User: A tryptophan in a loop, between a helix and a strand, marks this site on the transcription-repair coupling factor from Verrucomicrobiota. I have an 85-residue minibinder for it.

Target: MLVHTVYFYLKPEISESEKAQFVKQVKTLEKIETVRSFYVGTPAATPDRPVIRKDYSVALTVVLDDLEGHDIYQVHQIHKDFIANNNHLWAEVVIYDAN

Starting binder: QSNLTPREEFDKFRRFHAVIMRQAETASSRERRRLFRILRAAHDELVRNVREIARRDPGKRAEAERLMKRANDLMGEYLMKFLHV

Folding the sequences together gives this model.
């Protein structure tokens, strides 16, 4: 099992409406056939603590079977289109992959 | 410079993108993230300059939009190859 987690940091000038549209675009990635579980969200309203990072804009977690499933996801046309159409919104991207 | 054409602005970015792509081939993961921030700044400058040109000359708007889409594709190439987004 591979857990692919991505934190998107949107440019500061991106509005809440534009951010909501970006979340809709992220959700299209769920259609990729190797995705076993899919979660997208924004920073939760948990109490503030020094160890909690709430400075990202959008969090994506994708659960895949293995590295082969990850490779299929990466080269999939849906994923390519997502990157090309939306990367202009991103100031930074941070990725954590776990298994 | 704001005195360039949209094509000249795009060509400037394309050449810089090629340099960054070459540097990233042998770079660490940390350096690849740093190079992305540099490339992002250059891309933002291109978009700003090309939009300014299109505002001053509406006849260049279609070309400016096409070149901005091509620049977005170049950013996507870096993101997919070196950051595995």

How do they meet?

Expert: Every structure and binding verdict here comes from computation, not measurement. That tryptophan, target Trp90, lies against binder Leu79 in helix 3 and the terminal Val85. From binder helix 2, Arg40 hydrogen-bonds to the target's backbone, while Arg37 and Asp44 form salt bridges with target Glu92 and Lys11, respectively. Each candidate is compared with the working design, the best binder so far.

User: How is the thermodynamic favourability of binding affected by phenylalanine in place of Leu46?

Expert: It is predicted to be essentially unaffected. Neither side chain at this helix 2 position keeps contact with the target, and the starting binder remains the working design.

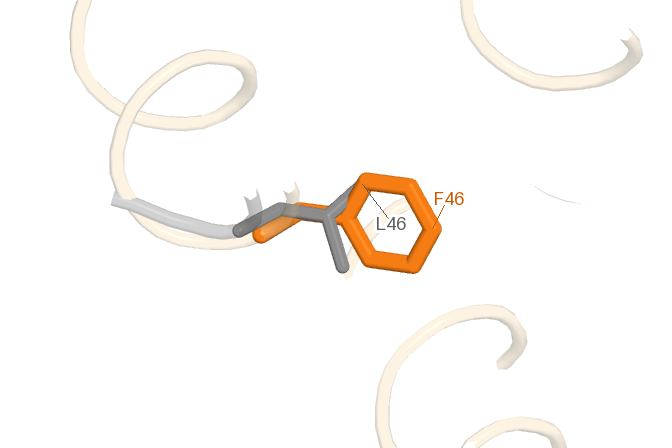
Phenylalanine in place of Leu46, with the old side chain gray and the new one orange; target residues, blue in close-ups, are too distant to appear. Throughout, dashed lines are the polar contacts of just the one model drawn; a bond that most other predictions lack is treated as absent in the text.

User: Would isoleucine in place of Asp44, with glutamate in place of Leu79, disrupt binding?

Expert: Yes, predicted binding is severely disrupted. Asp44 normally pairs with target Lys11, and Leu79 nestles against target Ile83, Asn87 and Trp90. This candidate cannot be placed reliably on the target, so its contacts are unknown. Removing a salt bridge and pushing a charge into a largely hydrophobic patch could both contribute.

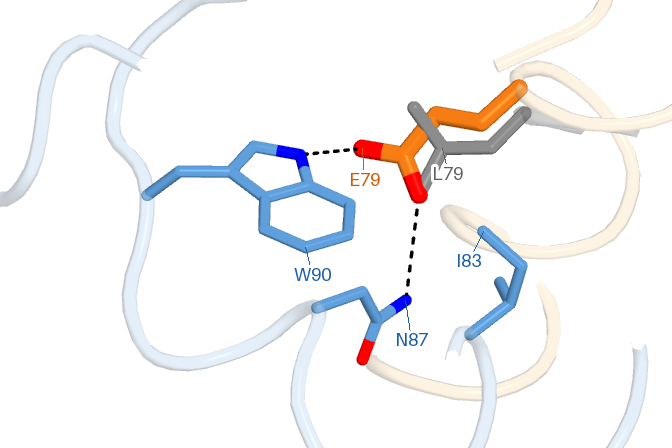
Glutamate in place of Leu79, with target Ile83, Asn87 and Trp90.

User: Judge the candidate with glutamate in place of Arg14, phenylalanine in place of Tyr78 and leucine in place of Met80: does binding drop?

Expert: No, predicted binding climbs, and this becomes the working design. Positions 14 in helix 1 and 78 in helix 3 have no lasting target contact before or after. Leu80 rests on target Lys80 and Ile83 as methionine did, and binder Met75 now leans on target Asn87. No single substitution can take the credit.

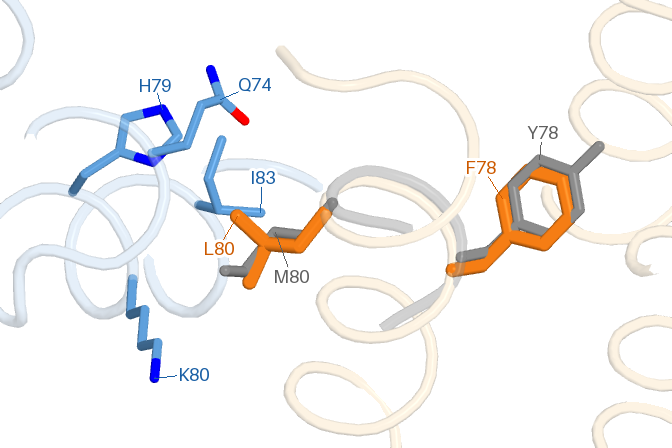
Leucine in place of Met80 and phenylalanine in place of Tyr78, with target Lys80 and Ile83.

User: Would glutamine in place of Arg40, with asparagine in place of Asp73, make the binder better?

Expert: Probably not; it looks worse in the predictions. Arg40 hydrogen-bonds to the backbone of target Asn87 and Trp90, whereas the shorter glutamine keeps only the Trp90 bond. Binder Val85 also loses target His4 and Phe8, though it gains a bond to target His79. Position 73 just grazes target Ala84 either way, so losing arginine is the likelier cause.

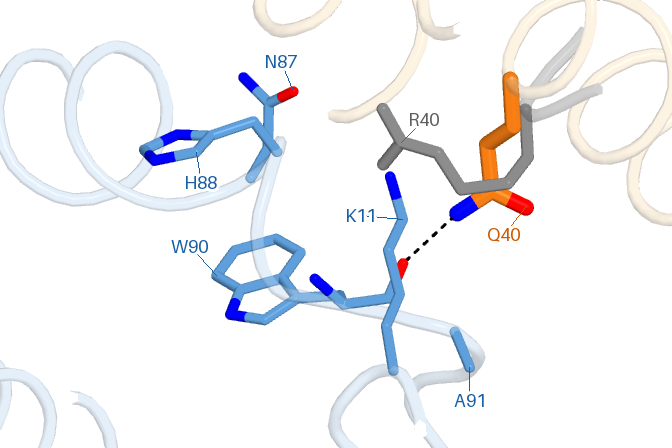
Glutamine in place of Arg40, with target Lys11, Asn87 and Trp90.

User: How does the favourability of binding respond to glutamate in place of Arg33 and methionine in place of Leu80?

Expert: It is predicted to go up, and both enter the working design. In helix 2, Arg33 has no settled partner, but Glu33 lies against target Val94 on a strand. The restored Met80 keeps target Lys80 and Ile83. Elsewhere, binder Arg40 gains packing against target His88, and binder Asn72 adds hydrogen bonds to target Ala84 and Asn87. The two substitutions' shares cannot be separated.

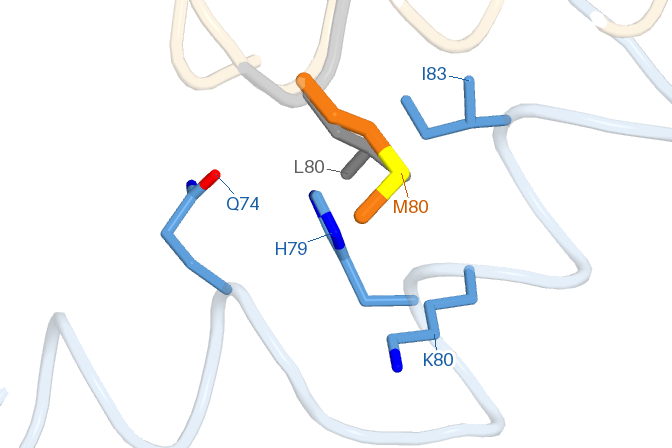
Methionine in place of Leu80, with target Lys80 and Ile83.

User: Would glutamine in place of Glu33 disrupt binding?

Expert: No, modelled binding looks undisturbed. Glutamine trades packing against target Val94 for a hydrogen bond to the backbone of target Val93, and the contacts just gained by binder Arg40 and Asn72 disappear. A negative charge here seems dispensable, though Glu33 stays.

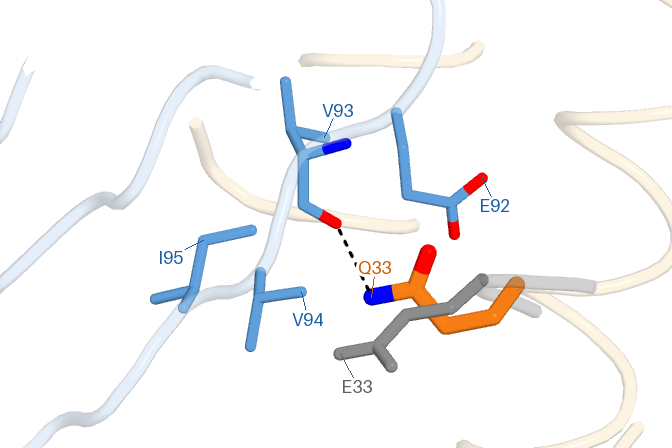
Glutamine in place of Glu33, with target Val93 and Val94.

User: Judge tyrosine in place of Phe36 together with glutamine in place of Arg37: does binding drop?

Expert: Yes, predicted binding drops sharply. In helix 2, Phe36 sits against target Trp90 and Glu92, which tyrosine only brushes. Gln37 reaches the backbone of target Ala91 but gives up arginine's packing and salt bridge with Glu92. Either the looser aromatic fit or the lost charge pair could be responsible.

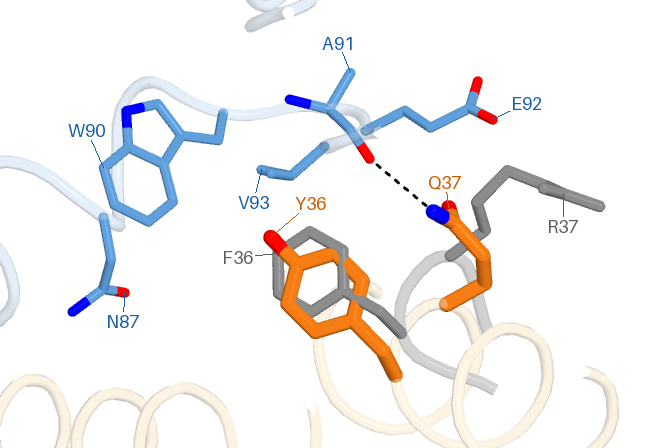
Tyrosine in place of Phe36 and glutamine in place of Arg37, with target Trp90, Ala91 and Glu92.

User: Would tryptophan in place of Arg37, with alanine in place of Leu83, improve the binder?

Expert: Probably not; it is predicted to be far worse. Trp37 finds no stable hold on the target, so the salt bridge to target Glu92 goes, as does binder Phe36's packing there. Position 83 in helix 3 only skims target Ile95 in either form, which again casts suspicion on losing Arg37.

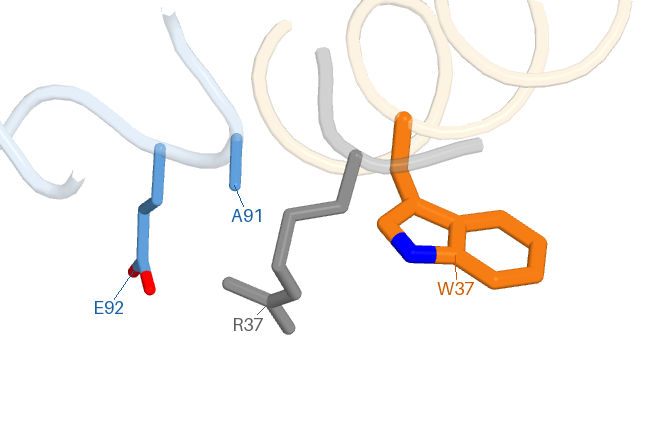
Tryptophan in place of Arg37, with target Ala91 and Glu92.

User: How is binding favourability affected by serine in place of Met75 and phenylalanine in place of Met80?

Expert: It is computed to go down. Position 75 in helix 3 stays at the fringe of target Asn87. Phe80 keeps target Lys80 but exchanges target Ile83 for target Val75, and binder Val85 loses Ile83 too. The rigid ring may fit less well than flexible methionine, though serine could share the blame.

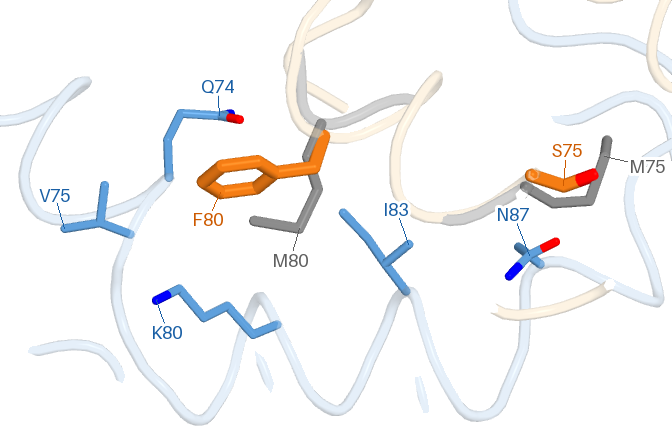
Phenylalanine in place of Met80 and serine in place of Met75, with target Val75, Lys80, Ile83 and Asn87.

User: Would isoleucine in place of Met80, with arginine in place of Leu83, disrupt binding?

Expert: Yes, the predicted disruption is large. Ile80 keeps methionine's partners, while Arg83 loses a faint touch on target Ile95. Binder Phe36 and Arg37 stop packing against target Glu92, and Arg40 against target Lys11, despite new contacts with target Asn85 and His88. This suggests a shifted binder, without showing which substitution moves it.

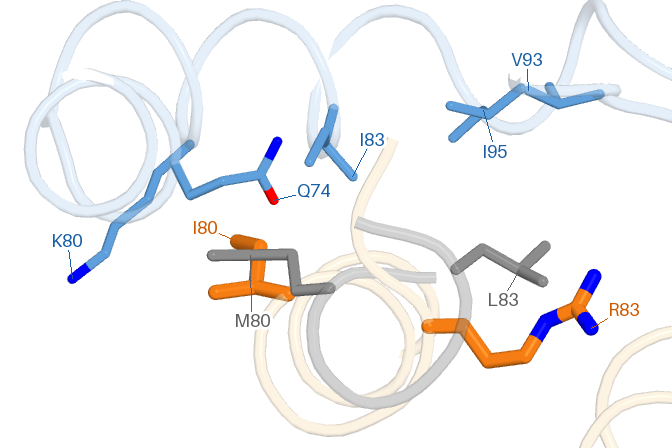
Isoleucine in place of Met80 and arginine in place of Leu83, with target Lys80, Ile83 and Ile95.

User: Judge valine in place of Met80 plus glutamine in place of His84: does binding drop?

Expert: Yes, it drops steeply in the predictions. The smaller Val80 holds target Ile83 but not target Lys80. In the binder's tail, Gln84 keeps the backbone hydrogen bond to target Gln74 and adds packing there and on target His70. Helix 2 again loses packing against target Glu92 and Lys11. Valine, like isoleucine, is beta-branched and may suit helix 3 poorly, but neither is tested alone.

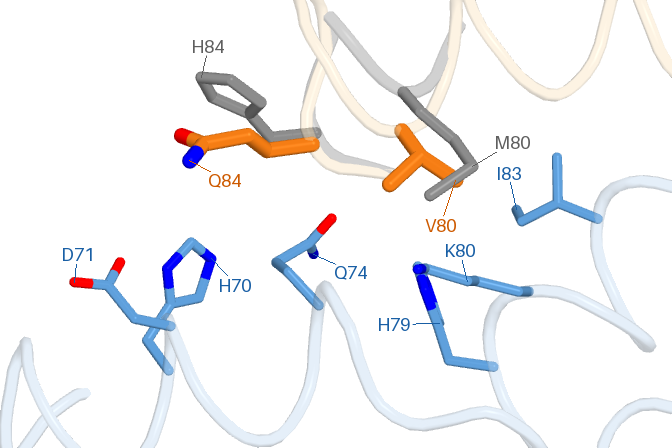
Glutamine in place of His84 and valine in place of Met80, with target His70, Gln74, Lys80 and Ile83.

User: Would glutamate in place of Asp44 make the binder better?

Expert: Probably not; predicted binding looks unchanged. The longer acid keeps the salt bridge with target Lys11 and adds packing against it, but also approaches the negative target Glu13. These effects may cancel, and Asp44 stays.

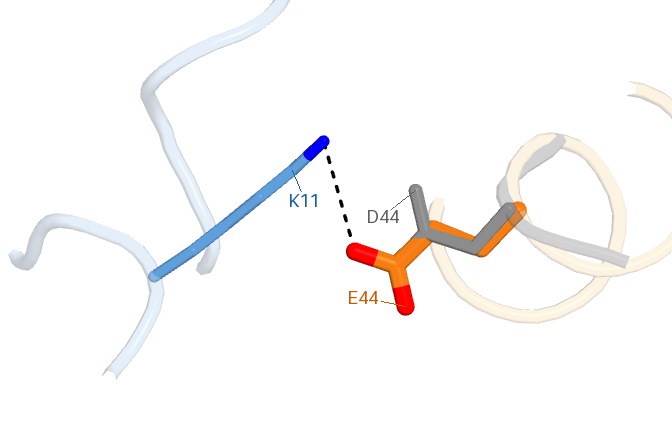
Glutamate in place of Asp44, with target Lys11.

User: What does aspartate in place of His43 do to the favourability of binding?

Expert: It is predicted to go up, so Asp43 joins the working design. Neither residue at this helix 2 position makes a persistent target contact, so the contacts do not explain the gain.

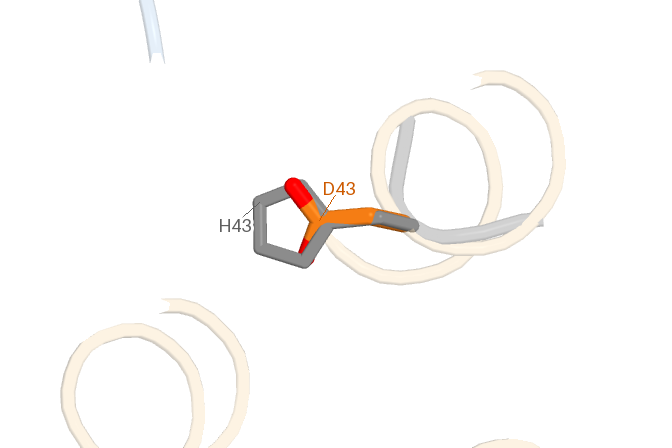
Aspartate in place of His43, with no target residue near enough to draw.

User: Would glycine in place of Thr26, with aspartate in place of Asn72, disrupt binding?

Expert: Yes, binding is expected to weaken. In helix 3, Asp72 retains its backbone bond to target Asn87 but lacks asparagine's donor group, and the side-chain bonds to target Ala84 and Asn87 vanish. Position 26 stays off the interface, although glycine could loosen helix 1. That or the new charge might account for the decline.

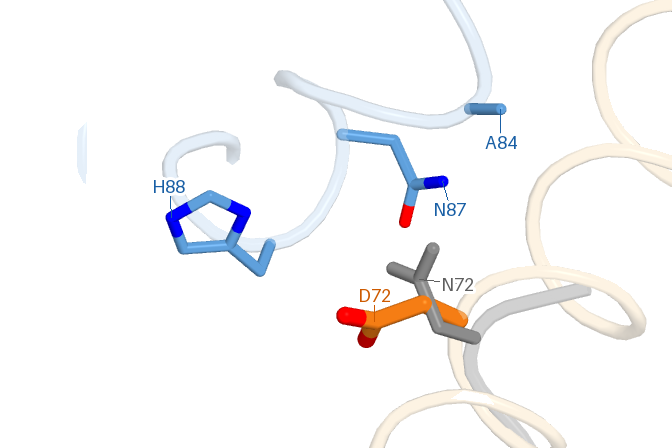
Aspartate in place of Asn72, with target Ala84, Asn87 and His88.

User: Judge tryptophan in place of Leu79: does binding drop?

Expert: Yes, modelled binding falls a long way. Tryptophan still meets target Asn87 and Trp90, but swaps target Ile83 for Val93. Binder Phe36 and Arg37 lose their hold on target Glu92, salt bridge included. The large ring probably wedges helix 2 out of position.

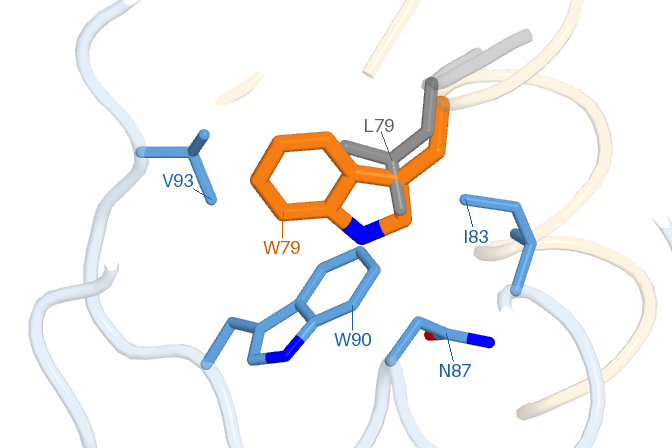
Tryptophan in place of Leu79, with target Ile83, Asn87, Trp90 and Val93.

User: Would tyrosine in place of Asn72 give a better binder?

Expert: Probably not; the prediction is worse. Tyrosine keeps the backbone bond to target Asn87, loses the side-chain hydrogen bonds and settles against target His88, which binder Arg40 leaves. Its bulky ring may crowd this edge of the site.

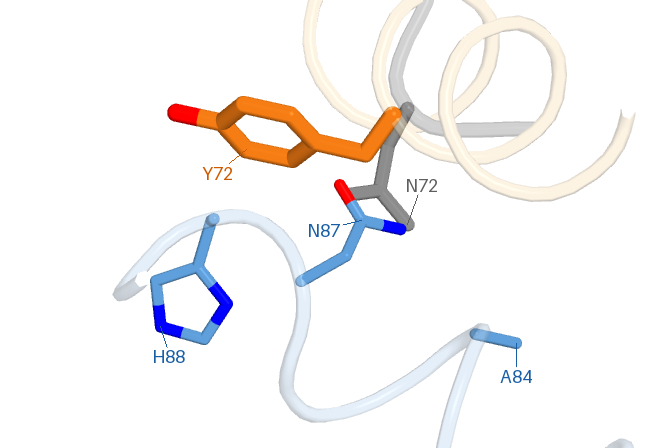
Tyrosine in place of Asn72, with target Ala84, Asn87 and His88.

User: How is binding favourability affected by proline in place of Arg40?

Expert: It is predicted to go down greatly. Despite the nearby positive charge of target Lys11, arginine lies against that residue and target His88, and hydrogen-bonds to target Asn87 and Trp90. Proline merely rests on target Ala91. It cannot donate those bonds and probably distorts helix 2 as well.

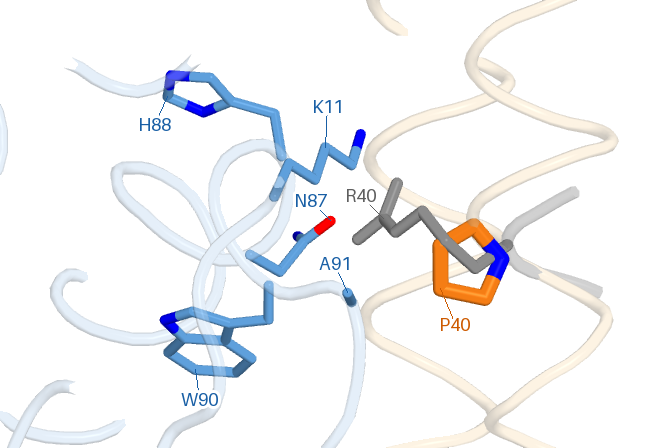
Proline in place of Arg40, with target Lys11, Asn87, His88, Trp90 and Ala91.

User: Would arginine in place of Met75 disrupt binding?

Expert: Yes, computed binding is badly disrupted. Methionine only grazes target Asn87, whereas Arg75 hydrogen-bonds to it. Meanwhile, binder Arg40 loses its bonds to that side chain and the target Trp90 backbone, along with packing on target His88. The new arginine seems to compete with Arg40, and fresh contacts with target Ala91 and Ile95 do not compensate.

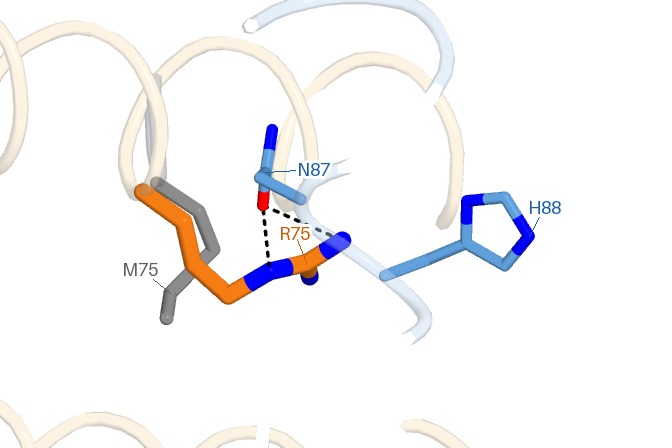
Arginine in place of Met75, with target Asn87 and His88.

User: Judge leucine in place of Asn72: does binding drop?

Expert: No, predicted binding holds steady, and Asn72 stays. Like tyrosine, leucine keeps the backbone bond to target Asn87 and lies against target His88, but binder Arg40 keeps its contacts. Asparagine's side-chain bonds therefore seem replaceable by modestly sized hydrophobic packing.

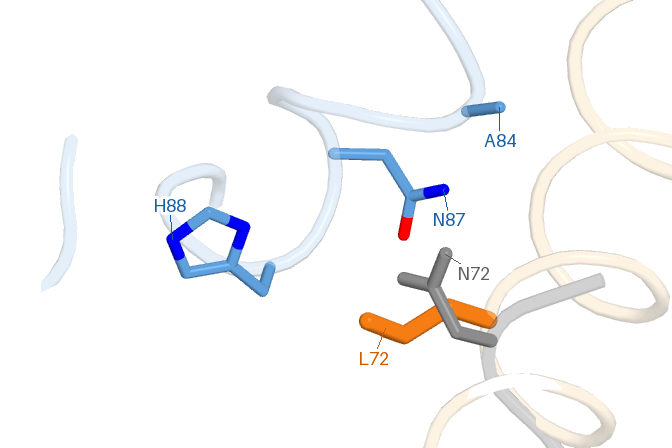
Leucine in place of Asn72, with target Ala84, Asn87 and His88.

User: Which design comes out best overall?

Expert: The working design with Glu14, Glu33, Asp43 and Phe78, and with Met80 restored. It is predicted to bind far better than the start, and its interface is modelled with confidence.

Final binder: QSNLTPREEFDKFERFHAVIMRQAETASSRERERLFRILRAADDELVRNVREIARRDPGKRAEAERLMKRANDLMGEFLMKFLHV

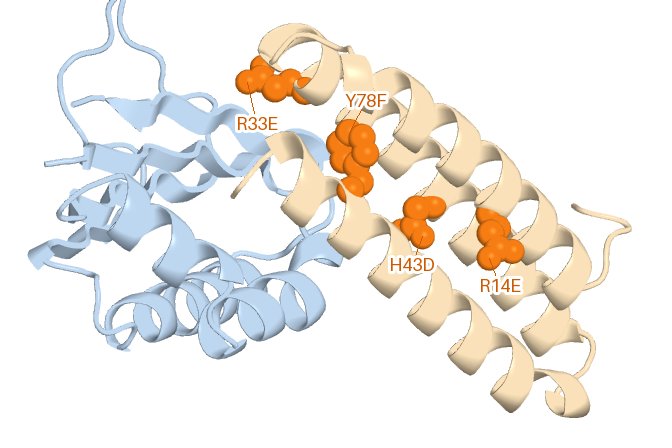
The whole final complex, with the target pale blue, the binder pale orange and side chains that differ from the start as orange spheres.

User: What does this target want from a binder?

Expert: The predictions favor a closely fitted hydrophobic centre, with binder Leu79 and Val85 against target Ile83 and Trp90, and methionine or perhaps leucine at position 80. The tail's backbone adds hydrogen bonds to target Gln74 and His4. On helix 2, they favor Phe36 against target Trp90, Arg37 paired with target Glu92, Arg40 bonded to target Asn87 and Trp90, and either acid at position 44 facing target Lys11.

The binder's edges allow more choice: glutamate or glutamine at 33, and asparagine or leucine at 72. Aspartate is favored at 43, for reasons the contacts leave open.

The predictions argue against tryptophan at 79, tyrosine at 72, proline at 40 and arginine at 75. From paired substitutions, and so less firmly, they also discourage a charge at 79, aromatic or beta-branched residues at 80, glutamine at 40 and replacing Arg37. A new contact seldom appears to help when it loosens helix 2's hold around target Trp90 and Glu92.